# Mutations in a helical minibinder against a bacterial four-helix bundle protein

The target was a bacterial four-helix bundle protein: MDGKKKFIPLKELEVYQLSRQLSKIAWKIYSRLSYQEKKTWGDQMLESIDSVGANIAEGYGRYHYLEKMRFYFISRASLSEGKEHWLDLGLERGQVSQEEWDQICLIHKPLQVKLNNMISKTYESKKGGGNERS

The starting design was a 79-residue minibinder: MTPEERLAMLQAEFAALLKAIKAQTAKTQADVMDAFINNPGRLPSNEEVDRMFAKVRRMLRRATKIAKQILDTHKEIAQ

A model of the two together, with the target as the first chain:
């Protein structure tokens, strides 16, 4: 039967929306940092968190599944670095409040799941015998 | 060595380490992709990918230590 996929605009994609919510929290934290805090922590924290959404967008816009996988792997690695290292360190050092951390965790959990699901679905679409023409 | 000279050295070491972390991250990402391409029957497990990033995590921990030294030295200068 006709295997047409439902098109979802990037801005309506839940995994992308969650990544942008995390970026908003990261920016609020970044904006209040001192110069030295930005240079020793904030720049890397913000770059890693913003890379999550950027790489979702890049992969989503690619036609070939291998290019999608490349960007989604990068996005997942950026999420791990940004949340598990930089933001966690920020909580330890008082740059991230407990309230902000709780909000980060609420966003991160479904984001991580949805990103892993997107990777698996992208892989399974090719494993299922996709029609590719060079 | 003056605190100002120590700060400059630490900042240079930190910048070099961040550059090395980016290079190692890119290499590890390429290795993950190569493992995926070279094993066409399966998706690498989360555990396999996590182990491949162990070196990046160690380098990030070193960066954290240097960052603390920079902040401490900056406080010393600002007194």
């Amino acid at each position: 039967m006709d295997g047409k996929k439902k098109f979802i605009p990037l801005k309506e994609l839940e995994v992308y929306q969650l990544s942008r919510q995390l970026s908003k929290i990261a920016w609020k934290i970044y904006s209040r940092l001192s110069y030295q805090e930005k240079k020793t922590w904030g720049d890397q924290m913000l770059e890693s968190i913003d890379s999550v959404g950027a790489n979702i967008a890049e992969g989503y816009g690619r036609y070939h599944y291998l290019e999608k996988m490349r960007f989604y792997f990068i996005s997942r690695a950026s999420l791990s670095e940004g949340k598990e290292h930089w933001l966690d360190l920020g909580l330890e050092r008082g740059q991230v409040s407990q309230e902000e951390w709780d909000q980060i965790c609420l966003i991160h959990k479904p984001l991580q799941v949805k990103l892993n699901n997107m990777i698996s679905k992208t892989y399974e679409s090719k494993k299922g015998g996709g029609n590719e023409r060079s | 060595m003056t605190p100002e000279e120590r700060l400059a050295m630490l900042q240079a070491e930190f910048a070099a380490l961040l550059k090395a972390i980016k290079a190692q991250t890119a290499k590890t990402q390429a290795d993950v992709m190569d493992a995926f391409i070279n094993n066409p029957g399966r998706l690498p497990s989360n555990e396999e990918v996590d182990r491949m990033f162990a070196k990046v995590r160690r380098m990030l921990r070193r960066a954290t230590k240097i960052a603390k030294q920079i902040l401490d030295t900056h406080k010393e200068i600002a007194q």

The site lay along the target's helices. At one end was a largely hydrophobic patch formed by Leu66, Met69, Phe73, Ile74 and Tyr123. The surface continued past Glu81, His85 and Trp86 to a more polar end around Gln36, Thr40 and Arg93. The binder covered it with two helices, and the loop joining them rested against target Tyr123.

All structures and binding outcomes here were computed, not measured. Each candidate was built on the best design so far, the incumbent, and compared with it. Mutations always refer to the binder.

## p.Lys68Ser

The binder bearing p.Lys68Ser was predicted to stick to the target about as well as the incumbent, which was still the starting design. Lys68, in the second helix, only grazed target Arg93, whereas serine formed a hydrogen bond with it. An exposed hydrogen bond competes with water, which may be why this one brought no clear benefit. Lysine stayed.

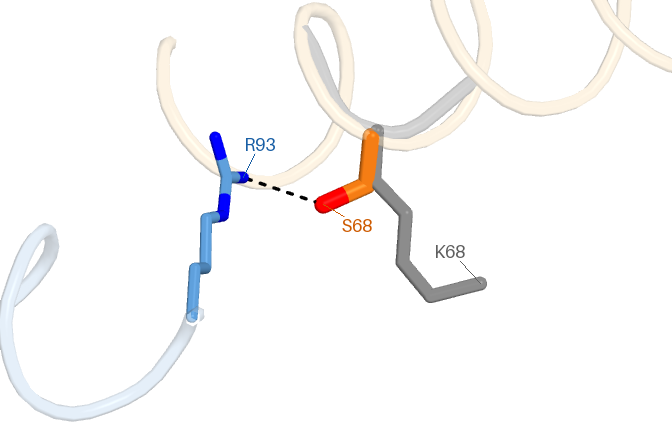
The p.Lys68Ser mutation beside target Arg93, with the old side chain in gray, the new one in orange and the target residue in blue. Throughout, dashed lines are the polar contacts of just the one model drawn; the description keeps to bonds found in a majority of the models.

## p.Phe36Val

Compared with the incumbent, the binder carrying p.Phe36Val showed a gain in predicted affinity. Phe36, late in the first helix, had lain against target Tyr65, Leu66, Met69 and Tyr123. Valine kept Met69 and Tyr123, gave up the other two and reached Phe73.

Elsewhere, binder Met33 picked up target Met69, binder Ile37 met target Leu66, and binder Asn46 formed a hydrogen bond with target Arg76. The smaller hydrophobic side chain may have let the surrounding residues settle more closely onto the target. This candidate became the incumbent.

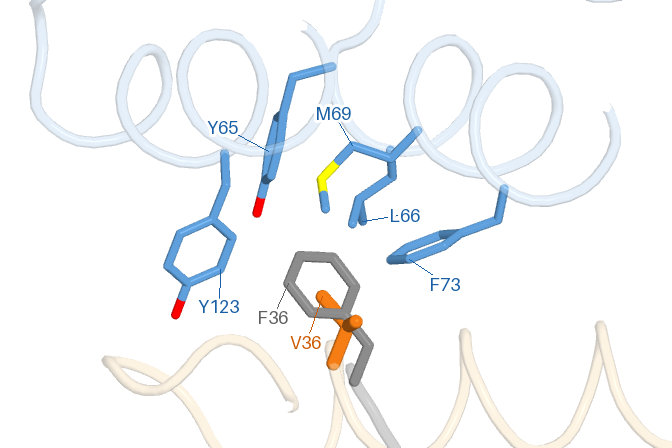
The p.Phe36Val mutation among target Tyr65, Leu66, Met69, Phe73 and Tyr123.

## p.Leu71Met

The p.Leu71Met variant's modelled engagement with the target remained about steady. Leucine and methionine both rested on target Gln36 and Thr40 from near the end of the second helix. They are nonpolar and similar in size, so they probably did the same job. Leucine was retained.

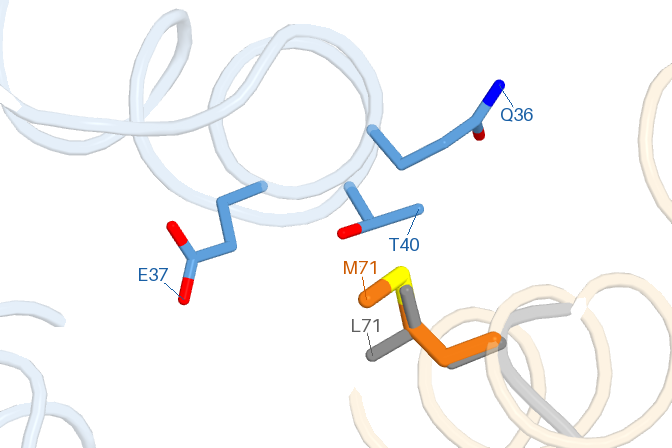
The p.Leu71Met mutation with target Gln36, Glu37 and Thr40.

## p.His74Ser

The p.His74Ser mutant was expected to bind much as the incumbent did. His74, toward the binder's C-terminus, touched target Gln36 and shared a hydrogen bond with it. Serine preserved both interactions, suggesting that a small hydroxyl could stand in for the ring. The mutation was not carried forward.

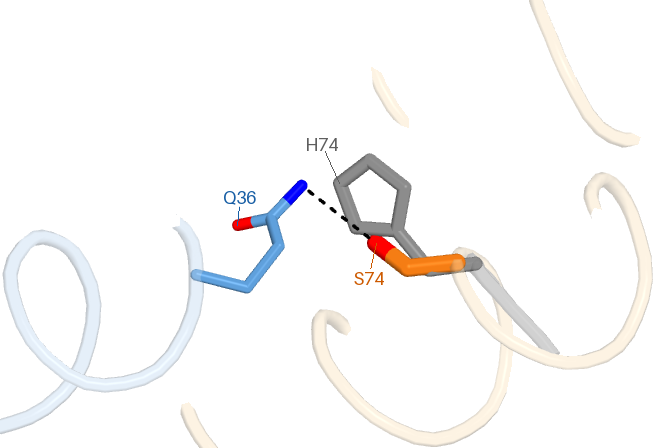
The p.His74Ser mutation next to target Gln36.

## p.Leu43Lys

The binder bearing p.Leu43Lys was predicted to stick far worse than the incumbent. Leu43, in the loop, had nestled against target Ile119 and Tyr123. The variant could not be placed reliably on the target, so the lysine's contacts were unknown. A plausible explanation is the cost of stripping water from a charged group to set it on a hydrophobic patch. Leucine stayed.

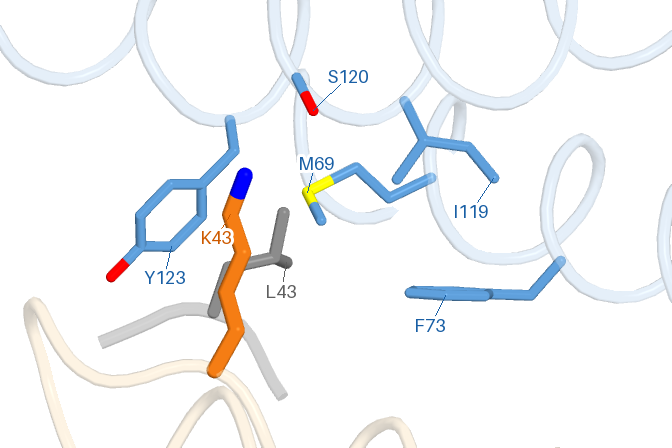
The p.Leu43Lys variant overlaid on the incumbent's pose, with target Met69, Phe73, Ile119, Ser120 and Tyr123.

## p.His74Asn

Relative to the incumbent, the binder carrying p.His74Asn showed essentially no change in computed affinity. Asparagine maintained the contact and hydrogen bond with target Gln36. Its amide can donate and accept hydrogen bonds, as histidine can, which probably made the two interchangeable here. The incumbent was unchanged.

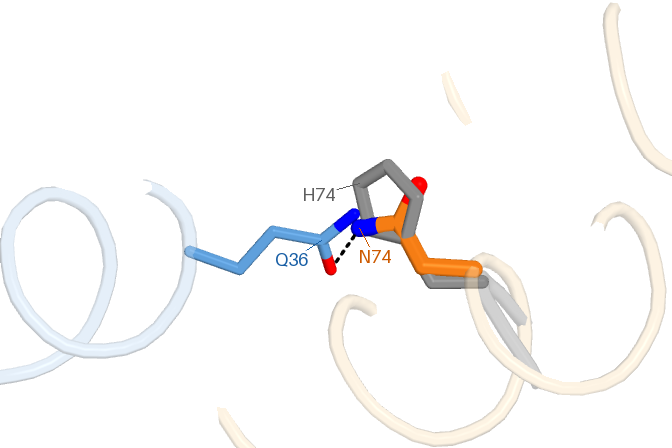
The p.His74Asn mutation beside target Gln36.

## p.Leu60Ala

The p.Leu60Ala variant's predicted engagement with the target faded sharply. From the middle of the second helix, Leu60 had spanned target Glu81, His85 and Trp86. Alanine reached only His85, with which it also made a backbone hydrogen bond. A lone methyl group probably left too much empty space at the centre of the interface, and the candidate was dropped.

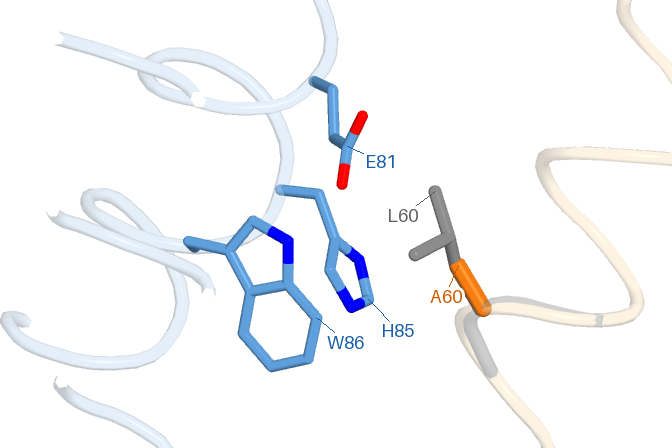
The p.Leu60Ala mutation facing target Glu81, His85 and Trp86.

## p.Arg61Ser

The p.Arg61Ser mutant was expected to bind about as avidly as the incumbent. Although it sat next to binder Leu60, Arg61 merely brushed target His85, and serine did likewise. The position seemed peripheral enough that losing a long, charged side chain mattered little. Arginine was kept.

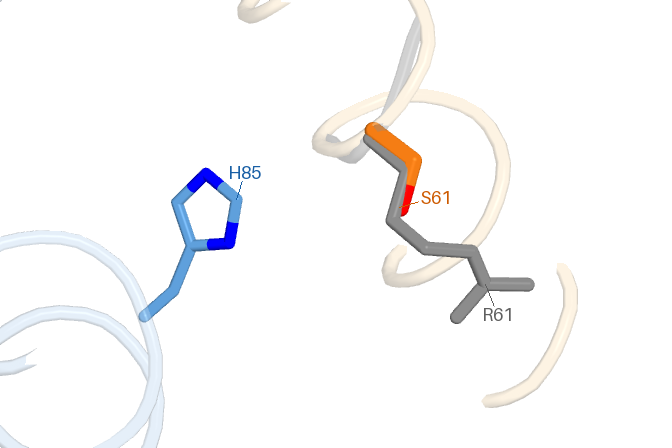
The p.Arg61Ser mutation near target His85.

## p.Leu43Phe

The binder bearing p.Leu43Phe was predicted to hold the target less well than the incumbent. Phenylalanine retained leucine's contacts with target Ile119 and Tyr123 and added Met69 and Phe73. However, neighbouring binder Arg42 lost its backbone hydrogen bond to target Tyr123, and distant binder Leu71 came away from target Gln36.

The ring suited the patch chemically, but its bulk may have displaced the loop and shifted the binder, outweighing the extra packing. Leucine stayed.

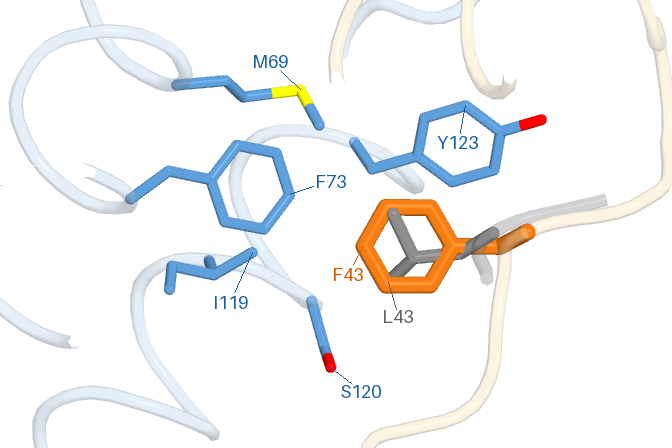
The p.Leu43Phe mutation among target Met69, Phe73, Ile119, Ser120 and Tyr123.

## p.Ala67Arg

Compared with the incumbent, the binder carrying p.Ala67Arg showed a large loss of predicted affinity. Ala67, in the second helix, had sat against target Thr40. Arginine contacted Thr40 and Trp41 and hydrogen-bonded to the Thr40 backbone, but it also brought a positive charge close to target Arg93.

Binder Met33 lost target Met69, and binder Leu71 lost target Thr40. Repulsion, crowding or both could have been responsible, and this candidate could not separate them. Alanine was retained.

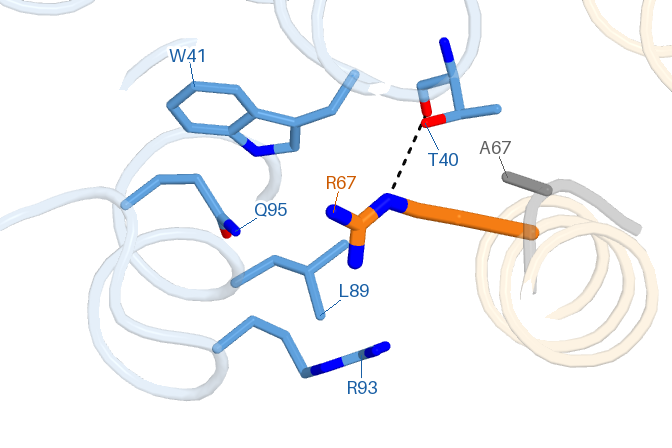
The p.Ala67Arg mutation with target Thr40, Trp41, Leu89, Arg93 and Gln95.

## p.Gln29Ile

The p.Gln29Ile variant's modelled engagement with the target intensified. Gln29, in the first helix, had touched only target Ile74, while isoleucine lay against both Ile74 and Phe73. A branched hydrocarbon probably matched these nonpolar side chains better than an amide did.

Binder Val49 also gained contact with target Phe73 and Arg76, although binder Val36 lost Phe73. The hydrogen bond between binder Asn46 and target Arg76 switched to a backbone one. This candidate became the incumbent, carrying both p.Phe36Val and p.Gln29Ile.

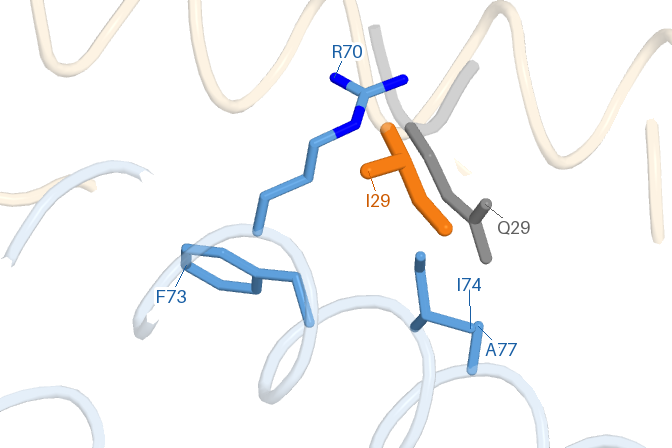
The p.Gln29Ile mutation beside target Arg70, Phe73, Ile74 and Ala77.

## p.Val32Trp

The p.Val32Trp mutant was expected to bind about as well as the incumbent. Val32, in the first helix, rested on target Phe73, and tryptophan extended that contact to Met69 and Ile119. Meanwhile, binder Asp50 lost its salt bridge to target Arg76. Binder Asn46 left target Asn116 and exchanged its backbone hydrogen bond to Arg76 for a side-chain one. The gains and losses may have cancelled, and valine stayed.

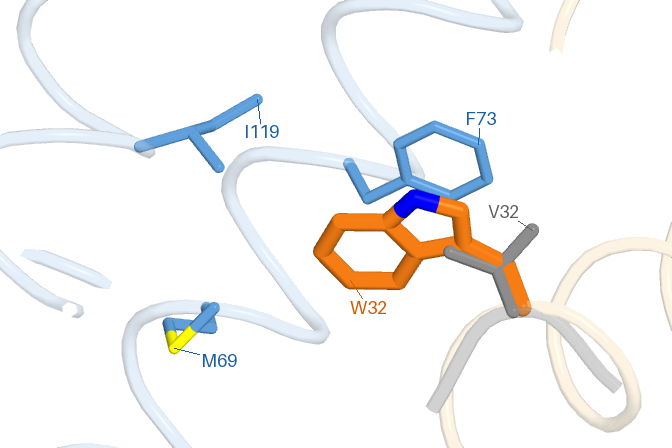
The p.Val32Trp mutation with target Met69, Phe73 and Ile119.

## p.Asn46Glu

The binder bearing p.Asn46Glu was predicted to stick about as firmly as the incumbent. At the start of the second helix, Asn46 touched target Asn116 and made a backbone hydrogen bond with target Arg76. Glutamate kept both and added a hydrogen bond to Asn116, perhaps only repaying the cost of partly dehydrating its carboxylate. It was not adopted.

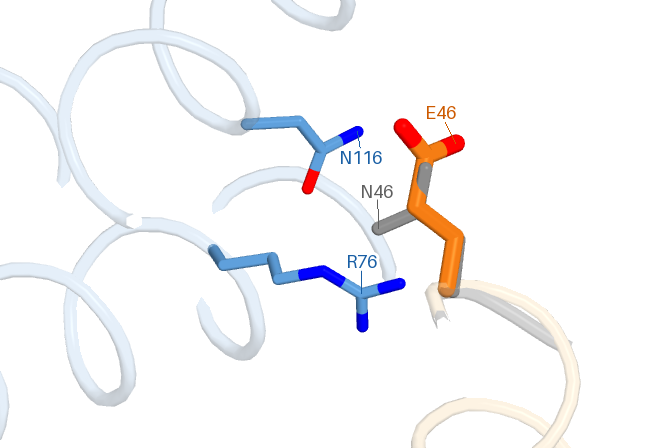
The p.Asn46Glu mutation near target Arg76 and Asn116.

## p.Leu60Asn

Relative to the incumbent, the binder carrying p.Leu60Asn showed no appreciable change in computed affinity. Asparagine kept the contacts with target Glu81 and His85 and the backbone hydrogen bond to His85. It did not reach target Trp86, and binder Lys22 lost a hydrogen bond to target Gln44.

Alanine, tried on an earlier incumbent, had lost Glu81 as well as Trp86. Since asparagine is close to leucine in shape, filling the space beside Glu81 may have mattered more than being hydrophobic. Leucine remained.

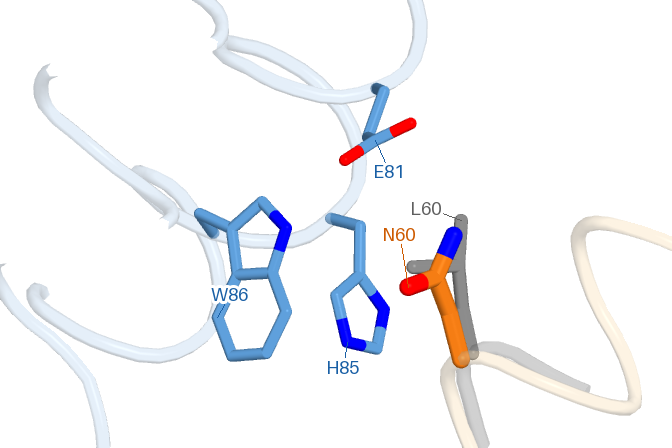
The p.Leu60Asn mutation facing target Glu81, His85 and Trp86.

## p.Phe14Leu

The p.Phe14Leu variant's predicted engagement with the target grew stronger. Phe14, early in the first helix, had leaned on target Thr40, which leucine scarcely reached, so the local contacts did not explain the gain.

On the second helix, binder Ala63 gained target Trp86 and binder Thr64 gained His85 and Trp86. Binder Leu60 lost Trp86, and binder Lys22 lost its hydrogen bond to target Gln44. Removing the ring may have let the helices seat differently. This candidate became the incumbent, adding p.Phe14Leu to the two mutations already kept.

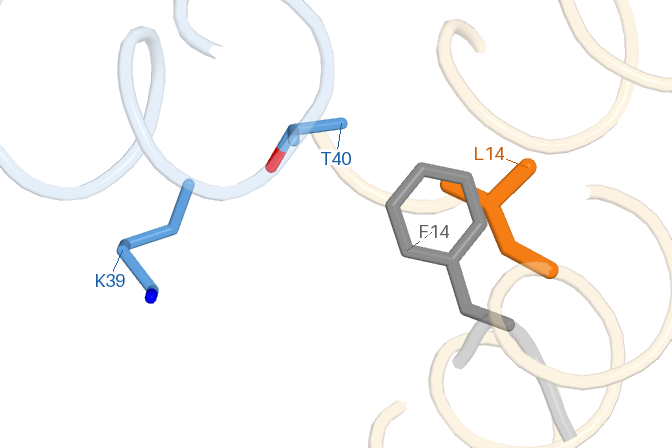
The p.Phe14Leu mutation beside target Lys39 and Thr40.

## p.Leu18Gln

The p.Leu18Gln mutant was expected to bind much as the incumbent did. Leu18, in the first helix, contacted target Gln44 and Trp86, whereas glutamine kept only Gln44. Losing Trp86 apparently cost little, perhaps because the binder's second helix also covered that ring. Leucine was retained.

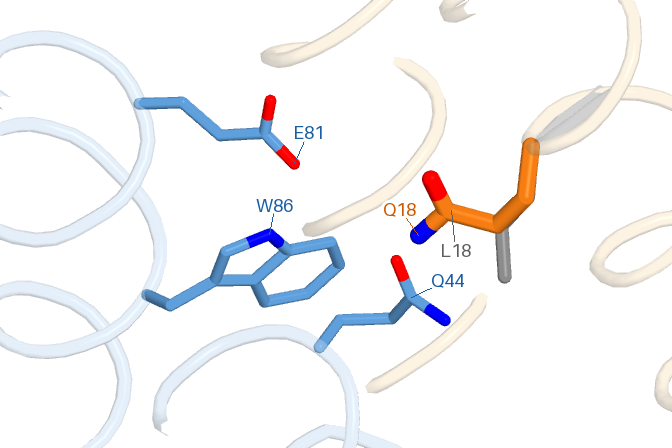
The p.Leu18Gln mutation with target Gln44, Glu81 and Trp86.

## p.His74Gln

The binder bearing p.His74Gln was predicted to hold the target about as well as the incumbent. In this background, histidine touched target Gln36 without a hydrogen bond, and so did glutamine. Together with the serine and asparagine candidates, this suggested a tolerant position at the rim of the interface. Histidine stayed.

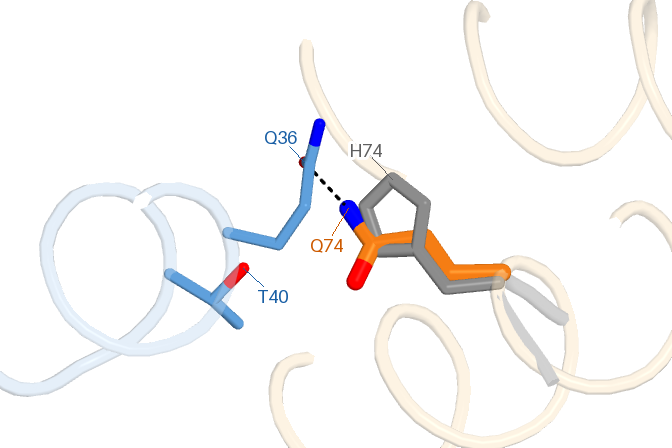
The p.His74Gln mutation near target Gln36 and Thr40.

## p.Thr64Arg

Compared with the incumbent, the binder carrying p.Thr64Arg showed little change in predicted affinity. Thr64, in the second helix, lay against target His85, Trp86 and Leu89. Arginine kept Leu89, rested on target Asp88 and formed salt bridges with Asp88 and Glu92, but it gave up His85 and Trp86. The charge pairing probably just offset the lost packing, and threonine was kept.

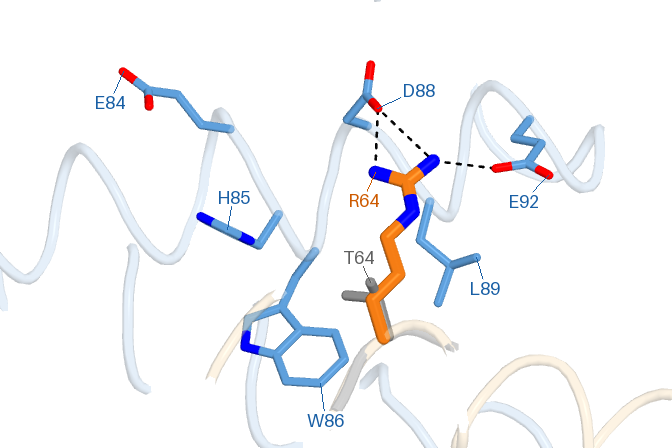
The p.Thr64Arg mutation among target Glu84, His85, Trp86, Asp88, Leu89 and Glu92.

## The design with p.Phe14Leu, p.Gln29Ile and p.Phe36Val

The best design overall carried these three mutations and was predicted to bind far better than the start, with a confidently modelled interface.

Its sequence was: MTPEERLAMLQAELAALLKAIKAQTAKTIADVMDAVINNPGRLPSNEEVDRMFAKVRRMLRRATKIAKQILDTHKEIAQ

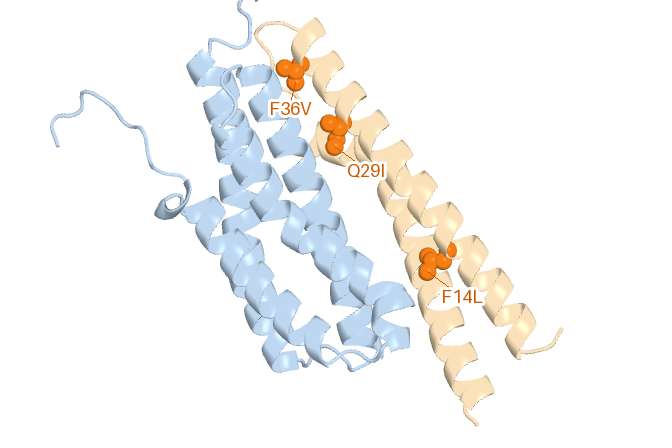
The final complex, with the target in pale blue, the binder in pale orange and the side chains that differ from the start as orange spheres.

## What the predictions favored against this target

At the patch around target Met69, Phe73, Ile74 and Tyr123, the predictions favored moderately sized aliphatic side chains: binder Ile29, Val36 and Leu43. Binder Val32, Met33, Ile37 and Val49 filled out that contact. It was bordered by backbone hydrogen bonds from the loop to target Tyr123 and a salt bridge from binder Asp50 to target Arg76.

In the centre, binder position 60 appeared to need enough reach to meet target Glu81 and His85, which leucine and asparagine both supplied. Near target Thr40, leucine was preferred to phenylalanine at binder position 14, and alanine to arginine at 67. Binder positions 18, 32, 46, 61, 64, 68, 71 and 74 tolerated the replacements tried, but new hydrogen bonds or salt bridges there brought no clear predicted gain.

The predictions argued most strongly against lysine at binder position 43, alanine at 60, and arginine at 67 beside target Arg93. They also disfavored phenylalanine at 36 and 43, even though it touched more of the target than the smaller side chains did.